Side-chain substitutions in a minibinder against a betaproteobacterial acyltransferase

A protein surface that mixes nonpolar and charged side chains poses a problem of balance. A binder gains by covering nonpolar groups, but it pays for every polar group that it takes out of water without supplying a new partner. Here the surface belongs to an acyltransferase from Betaproteobacteria, and the binder is a 67-residue miniprotein that meets it with two helices.

The target sequence, which may be one domain of the enzyme, is: MPEPVTRSFDTWSDYRSALLEMLGQAQSTLLLADPDLRETGFESSAGVEALTALLQRSAQPLAIRILLKDAAYLEQHCPRLLGLLARFSQRMVVRVASDVRAVPDAPFAIADGKDLVIRFHHERARGKHCTDDPQSTSVHVAQFETLWTSGETGPNGVQLGL

The starting binder is: SEEKKKAIEKEVIVRLKYLAREIQKTAKELAKAKKGSEGAKKIRAKLKDLKEEFEIIKEFLQEVRAQ

Backbone model:
């Protein structure tokens, strides 16, 4: 069994690098709970490339799940991510929290149920990147699943209708 | 379900107890460290991170119980 590794970070650049590193190592799934996608770097060329690569290598029917407080930034400023959502519409899904008060102030991302990148507050970059730590990660998986269940359909890049 | 709620609550409590033990252990390490050293600075940062994580998880426990 690989031993858990934890590394702290305290800059936005290091946060984005931790997310990209985790995405590059992910084989199956990504869960993201984030207020708005402004700080993740997922709309960058590198971010979109990493997300696309995960979608292509994963065998999971639903590989990427993103829960947001607010979808406006995604809708207005993320044409690359919207394109990815349209292209992979059943495999990458965004929901918006129905009760914004229940969404935690600490954004987090989880890969493969064992790797975690978490910021301790949404206004600050400081956080940690845990690798191979399912015990630490599993509580945040439970938190995500609780919020996801009551989440409302978010942007999917595909117009509704027939 | 009530069964799923209880399972989540149990898991969250186990995590909080773990964090509480790590906070206590880390505080003891800090007390032994030379004040102003790089070692003390690292231990203080670790302690701060553990305390912030504890509060995040505690808040989640309150959410689970309020359901």
């Amino acid at each position: 069994m690989p031993e858990p590794v934890t590394r702290s970070f305290d800059t936005w650049s290091d946060y984005r690098s931790a997310l990209l590193e985790m995405l590059g190592q992910a084989q199956s799934t990504l869960l993201l709970a984030d207020p708005d996608l402004r700080e993740t770097g997922f709309e960058s060329s590198a971010g979109v490339e990493a997300l696309t690569a995960l979608l292509q290598r994963s065998a999971q029917p639903l590989a990427i799940r993103i829960l947001l407080k607010d979808a406006a930034y995604l809708e207005q400023h993320c044409p690359r991510l919207l394109g990815l959502l349209a292209r992979f519409s059943q495999r990458m899904v965004v929901r918006v929290a129905s009760d914004v008060r229940a969404v935690p102030d600490a954004p987090f991302a989880i890969a493969d149920g064992k790797d975690l990148v978490i910021r301790f507050h949404h206004e600050r970059a400081r956080g940690k990147h845990c690798t191979d730590d399912p015990q630490s990660t599993s509580v945040h998986v439970a938190q995500f699943e609780t919020l996801w269940t009551s989440g409302e359909t978010g942007p999917n890049g595909v117009q509704l209708g027939l | 379900s009530e069964e799923k709620k209880k399972a989540i609550e149990k898991e969250v409590i186990v995590r909080l107890k773990y964090l509480a033990r790590e906070i206590q252990k880390t505080a003891k390490e800090l007390a032994k460290a030379k004040k102003g050293s790089e070692g003390a600075k690292k231990i203080r940062a670790k302690l701060k991170d553990l305390k912030e994580e504890f509060e995040i998880i505690k808040e989640f426990l309150q959410e689970v119980r309020a359901q």

All structures and outcomes here are computed, not measured, and each effect comes from comparing modelled interfaces. Every candidate is made from the best design so far, called the parent, and is judged against it.

The first candidate changes binder Phe60 to Thr. In the parent this ring projects from the second helix and lies against Val139, Ala142 and Gln143 on a target helix. The candidate comes out behind in the prediction. The model finds no reliable placement for it, so the new contacts are unknown, but a small, partly polar threonine probably cannot cover the surface that the ring covers.

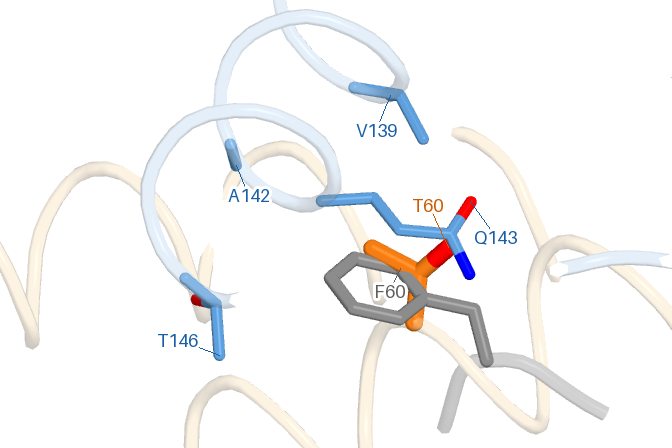
Binder Phe60 to Thr near target Val139, Ala142, Gln143 and Thr146, with the old side chain gray, the new one orange and the target residues blue. Each close-up shows one of several predicted models, with close polar atoms joined by dashes; the text counts only contacts that most of the models share.

Ile57 to Met alters a binder residue one turn away, which also rests on target Val139. Predicted affinity falls, and the binder's position becomes uncertain. Both side chains are nonpolar, which suggests that shape matters: branched isoleucine may fit where the longer, more flexible methionine does not.

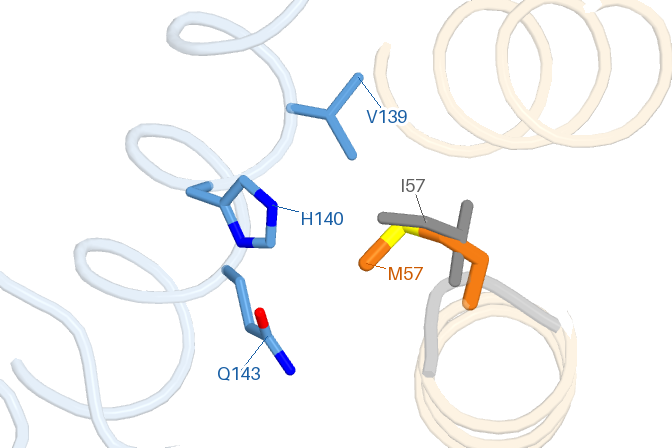
Binder Ile57 to Met, with target Val139, His140 and Gln143.

The next candidate combines Glu11 to Asp with Glu53 to Asp. Glu11, on the binder's first helix, hydrogen-bonds to target Ser138 and lies against it and Val139, while Glu53, on the second, forms a salt bridge with target Lys128. This candidate is less likely to bind, by the model, and yields no dependable complex. Aspartate keeps the charge but is one methylene shorter, so lost reach at either position could be responsible.

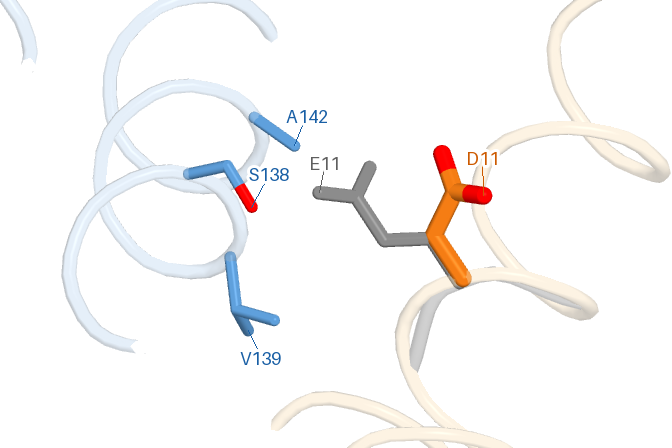
Binder Glu11 to Asp, overlaid on the parent's pose, beside target Ser138, Val139 and Ala142.

Glu11 to Phe is paired with Arg15 to Gln. Next to the contacts of Glu11 with target Ser138 and Val139, binder Arg15 hydrogen-bonds to target Ser136, touches Val139 and sits near the like charge of Lys128. The candidate comes out about level in the prediction, and the parent stays. Phe11 covers target Ser138, Val139 and Ala142, and Gln15 touches Val139, but neither keeps its predecessor's hydrogen bond. Elsewhere, binder Glu53 gains a hydrogen bond to target His140, and binder Ile8 loses contact with Ala142. Gains and losses may cancel.

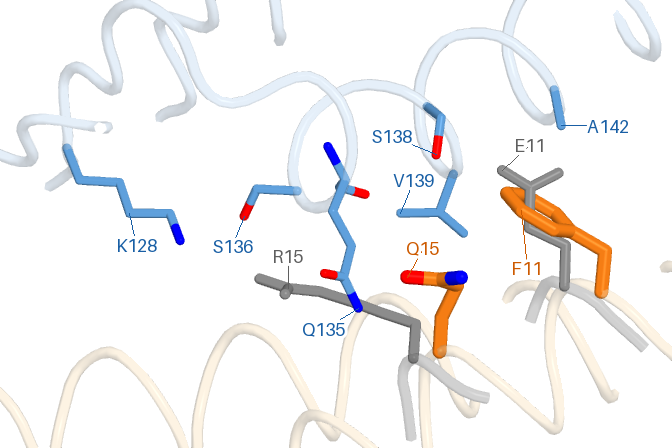
Binder Glu11 to Phe and Arg15 to Gln, with target Lys128, Ser136, Ser138, Val139 and Ala142.

Glu11 to Leu changes only the glutamate that meets target Ser138 and Val139. Predicted affinity rises sharply, and this candidate becomes the parent. Leucine gives up the hydrogen bond but still lies against both residues. The likely explanation is that a nonpolar side chain of this size covers the valine without the cost of drawing a carboxylate partly out of water. In the new complex, binder Glu59 also lies near target Asp105, another negative charge.

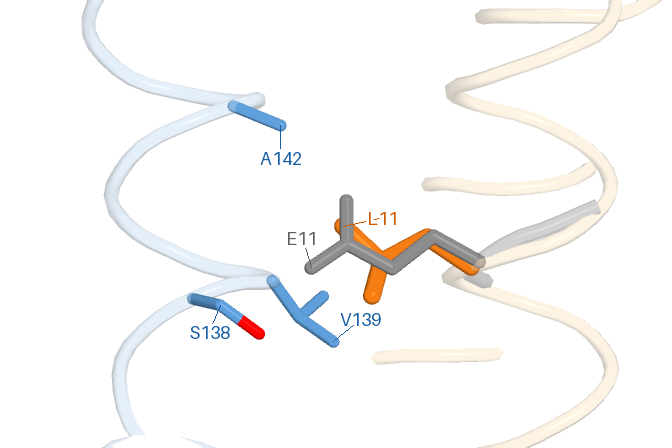
Binder Glu11 to Leu, with target Ser138, Val139 and Ala142.

Ile8 to Thr replaces a residue of the binder's first helix that leans on target Ala142. Predicted affinity is essentially unchanged, and Ile8 is retained. Threonine only grazes the alanine, so this contact appears to contribute little.

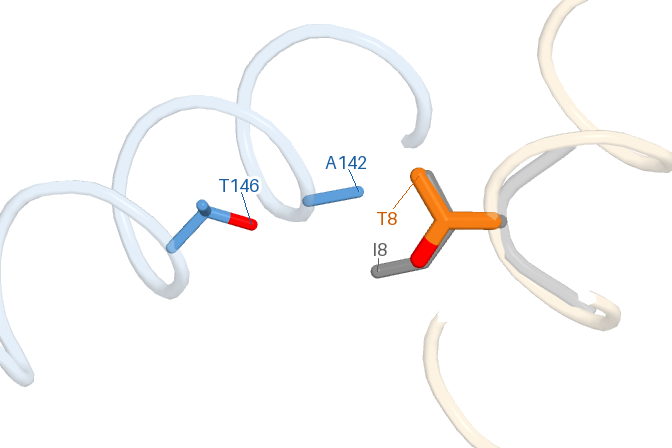
Binder Ile8 to Thr, with target Ala142 and Thr146.

Another candidate joins Glu52 to Asp with Gln67 to Met. Binder Glu52 lies on target Phe120 and forms a salt bridge with Arg126, both loop residues, whereas Gln67, at the end of the binder, just brushes target Thr146. The pair comes out ahead in the prediction, and both substitutions are carried forward. Asp52 keeps the same partners, and Met67 remains at the fringe. The contacts do not explain the gain, and neither substitution can be credited alone.

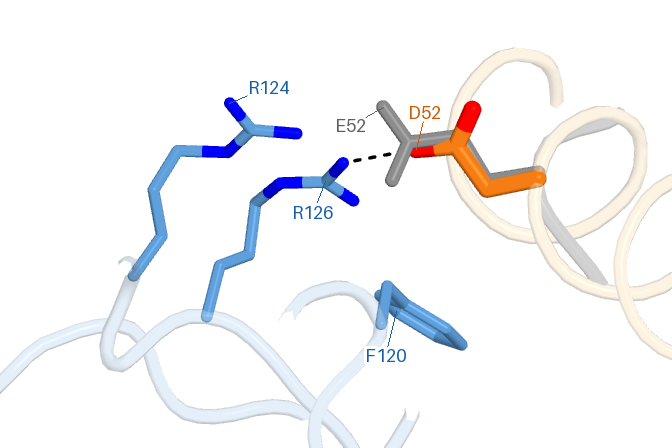
Binder Glu52 to Asp, with target Phe120, Arg124 and Arg126.

Leu11 to Val and Glu53 to Ile together alter the binder's cover over target Ser138 and Val139 and its salt bridge to Lys128. By the model, the candidate is far less likely to bind. Val11 scarcely reaches Val139, and Ile53 touches target Ile118, Phe120 and Lys128 without offering the lysine a countercharge. Binder Ile8 leaves Ala142, while binder Arg15 and Glu59 no longer sit near like charges. Thinner packing, the missing salt bridge or both may outweigh that relief.

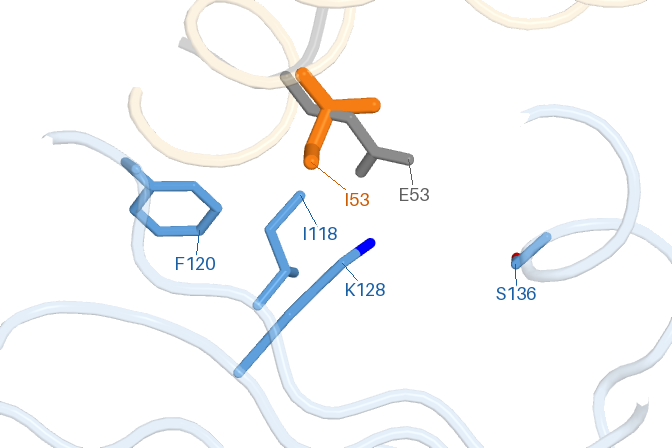
Binder Glu53 to Ile, with target Ile118, Phe120, Lys128 and Ser136.

Arg15 to Phe is next combined with Ile56 to Met. The parent's arginine meets target Ser136 and Val139 near Lys128, and its isoleucine sits against target Ala106 and Phe120. Predicted affinity falls steeply, and the model cannot settle on a bound arrangement. Phenylalanine cannot supply the hydrogen bond to Ser136, and methionine changes the shape presented to the loops, but these possible costs cannot be separated.

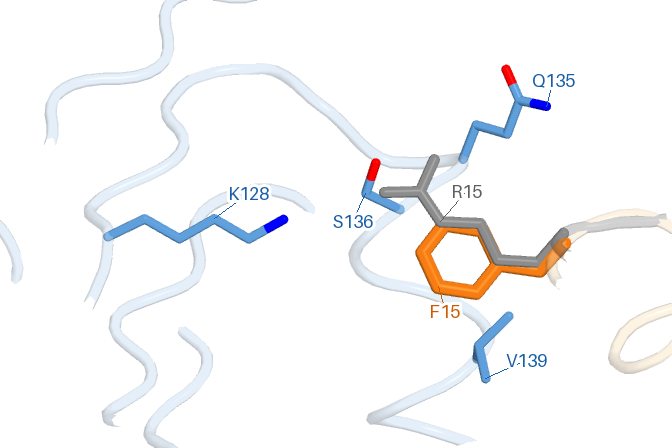
Binder Arg15 to Phe, with target Lys128, Gln135, Ser136 and Val139.

Phe60 to Ser with Met67 to Thr replaces the binder's ring on target Val139, Ala142 and Gln143, along with its glancing contact at Thr146. The candidate comes out far behind in the prediction. Ser60 makes only a marginal contact with Gln143, and Thr67 has no consistent partner. Loss of the ring is the more plausible cause, given the earlier threonine at position 60, although position 67 may contribute.

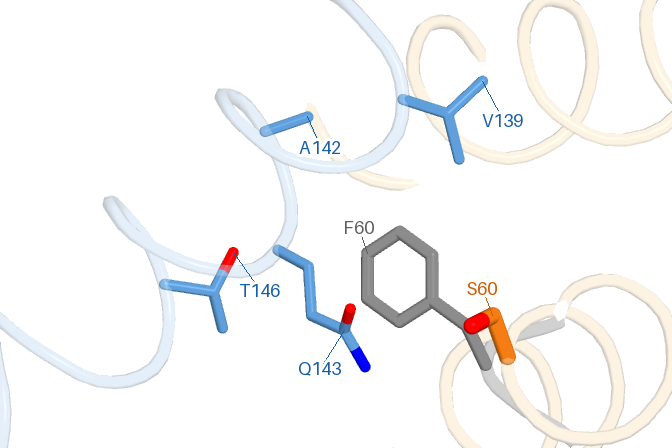
Binder Phe60 to Ser, with target Val139, Ala142, Gln143 and Thr146.

Asp49 to Leu changes a residue on the binder's second helix that hydrogen-bonds to target Ser8, touches Phe120 and forms a salt bridge with Arg126. The model rates this candidate much less likely to bind and gives it no trustworthy placement. Leucine might suit the aromatic ring, but it can replace neither polar interaction, so the carboxylate seems to be what this position needs.

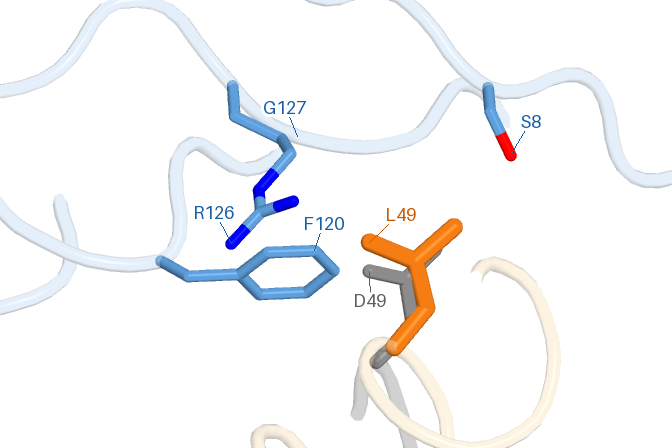
Binder Asp49 to Leu, with target Ser8, Phe120, Arg126 and Gly127.

Phe60 to Asp returns to the binder position facing target Val139, Ala142 and Gln143. Predicted affinity falls a long way, with no well-defined complex to inspect. Aspartate presumably both forfeits the ring's packing and brings a charge to a largely nonpolar patch.

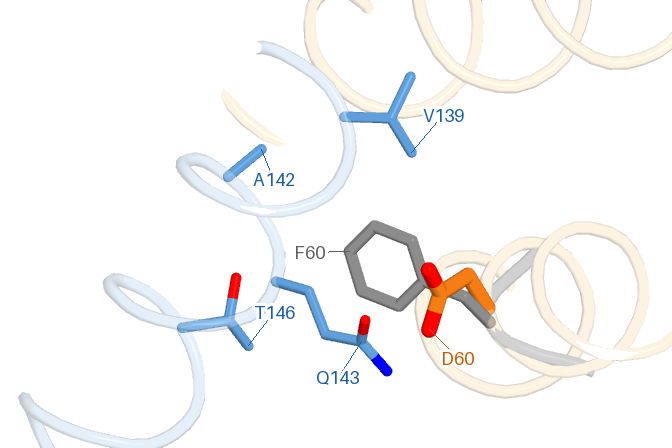
Binder Phe60 to Asp, overlaid on the parent's pose, beside target Val139, Ala142, Gln143 and Thr146.

Arg15 to Lys exchanges one positive side chain for another where the binder touches target Ser136 and Val139. This candidate comes out behind in the prediction. Lysine keeps the hydrogen bond to Ser136 and the contact with Val139, and is still near target Lys128, but it no longer fits closely against the serine. Binder Asp49 also loses its hydrogen bond to target Ser8. Arginine's broad, flat end may help seat the binder in a way that charge alone does not.

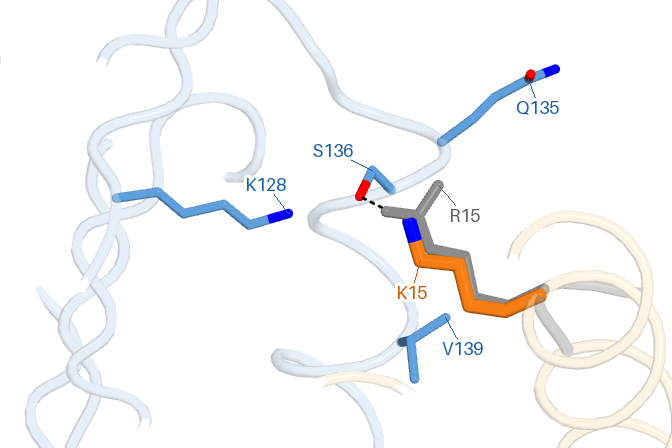
Binder Arg15 to Lys, with target Lys128, Gln135, Ser136 and Val139.

Glu59 to Lys reverses the charge of the binder residue lying near target Asp105. The candidate is more likely to bind, by the model, and becomes the parent. Lys59 forms a salt bridge with that loop aspartate. Because the substitution is made alone, the gain can reasonably be attributed to turning a repulsion into an attraction.

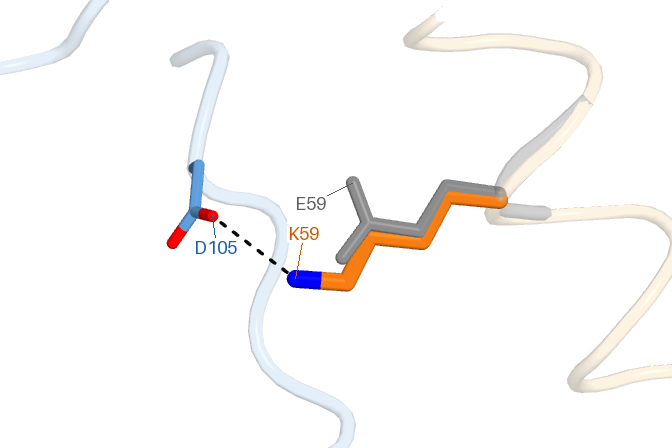
Binder Glu59 to Lys, with target Asp105.

Asp52 to Asn accompanies Ile56 to Met. Both of the parent's residues touch target Phe120, with Asp52 also pairing with Arg126 and Ile56 also meeting Ala106. Predicted affinity falls markedly. Asn52 stays on Phe120 but loses the salt bridge, Met56 adds target Ile118 to the old contacts, and binder Lys48 parts from target Arg126. The lost charge pair is a plausible cause, yet methionine is also present in an earlier candidate that fared poorly and may share responsibility.

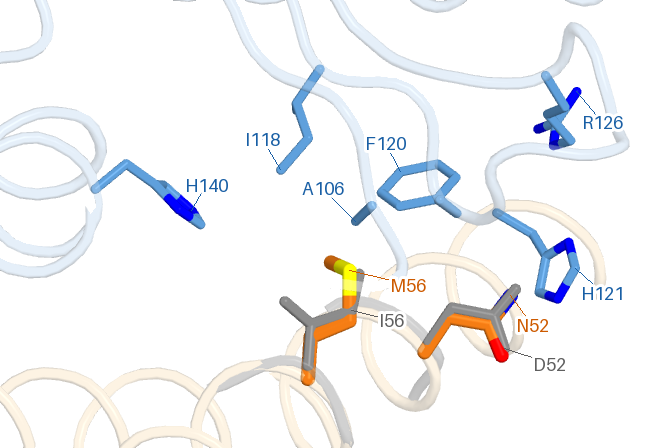
Binder Ile56 to Met and Asp52 to Asn, with target Ala106, Ile118, Phe120 and Arg126 among the residues drawn.

Asp49 to Leu now appears with Ile56 to Arg. In the parent, the aspartate engages target Ser8, Phe120 and Arg126, and the isoleucine rests on Ala106 and Phe120. In the prediction this candidate comes out far behind, and its position on the target is unresolved. Leu49 alone was very costly in an earlier parent, so the result says little about Arg56, although a charge would be expected to suit those nonpolar neighbors poorly.

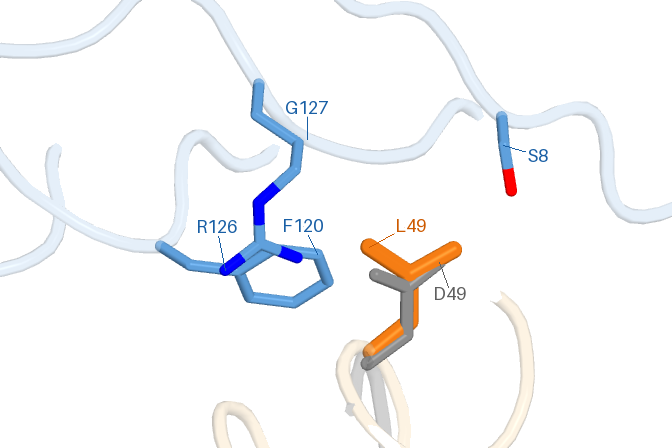
Binder Asp49 to Leu, overlaid on the parent's pose, beside target Ser8, Phe120, Arg126 and Gly127.

Phe60 to Ile puts an aliphatic side chain in place of the binder's ring on target Val139, Ala142 and Gln143. Predicted affinity falls. Isoleucine reaches Val139 and Gln143 but misses Ala142, and binder Ile57 loses its own contact with Val139. Taken with threonine, serine and aspartate, this suggests that the position needs the breadth of the ring as well as its nonpolar character.

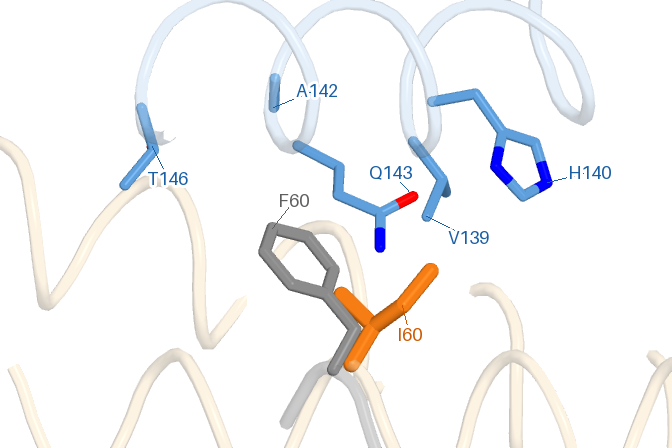
Binder Phe60 to Ile, with target Val139, His140, Ala142, Gln143 and Thr146.

The best design of the series carries Glu11 to Leu, Glu52 to Asp, Glu59 to Lys and Gln67 to Met. It comes out far ahead of the starting binder in the prediction, and its interface is modelled with confidence.

Its sequence is: SEEKKKAIEKLVIVRLKYLAREIQKTAKELAKAKKGSEGAKKIRAKLKDLKDEFEIIKKFLQEVRAM

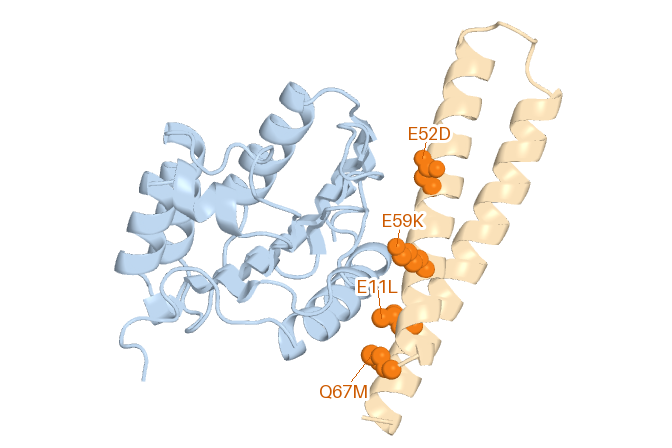
The whole final complex, with the target pale blue, the binder pale orange and the side chains that differ from the start shown as orange spheres.

Against this target, the predictions favor nonpolar cover of the right shape around target Val139: leucine at binder position 11, isoleucine at 57 and phenylalanine at 60. Beside them, arginine is preferred to lysine at 15, where the binder meets target Ser136. Isoleucine at 56 covers target Ala106 and Phe120, although its replacements are tested only in pairs. Position 8 tolerates threonine, and no separate role is established for position 67.

Around that cover, the predictions favor complementary charges: binder aspartates at 49 and 52 for target Arg126, glutamate at 53 for Lys128, and lysine at 59 for Asp105. The evidence is most direct at 49 and 59, which are each changed alone. The choices to avoid, by the model, are an acid at 11 or 59, methionine at 57, a smaller or polar side chain at 60, and the removal of an acid that pairs with one of the target's positive charges.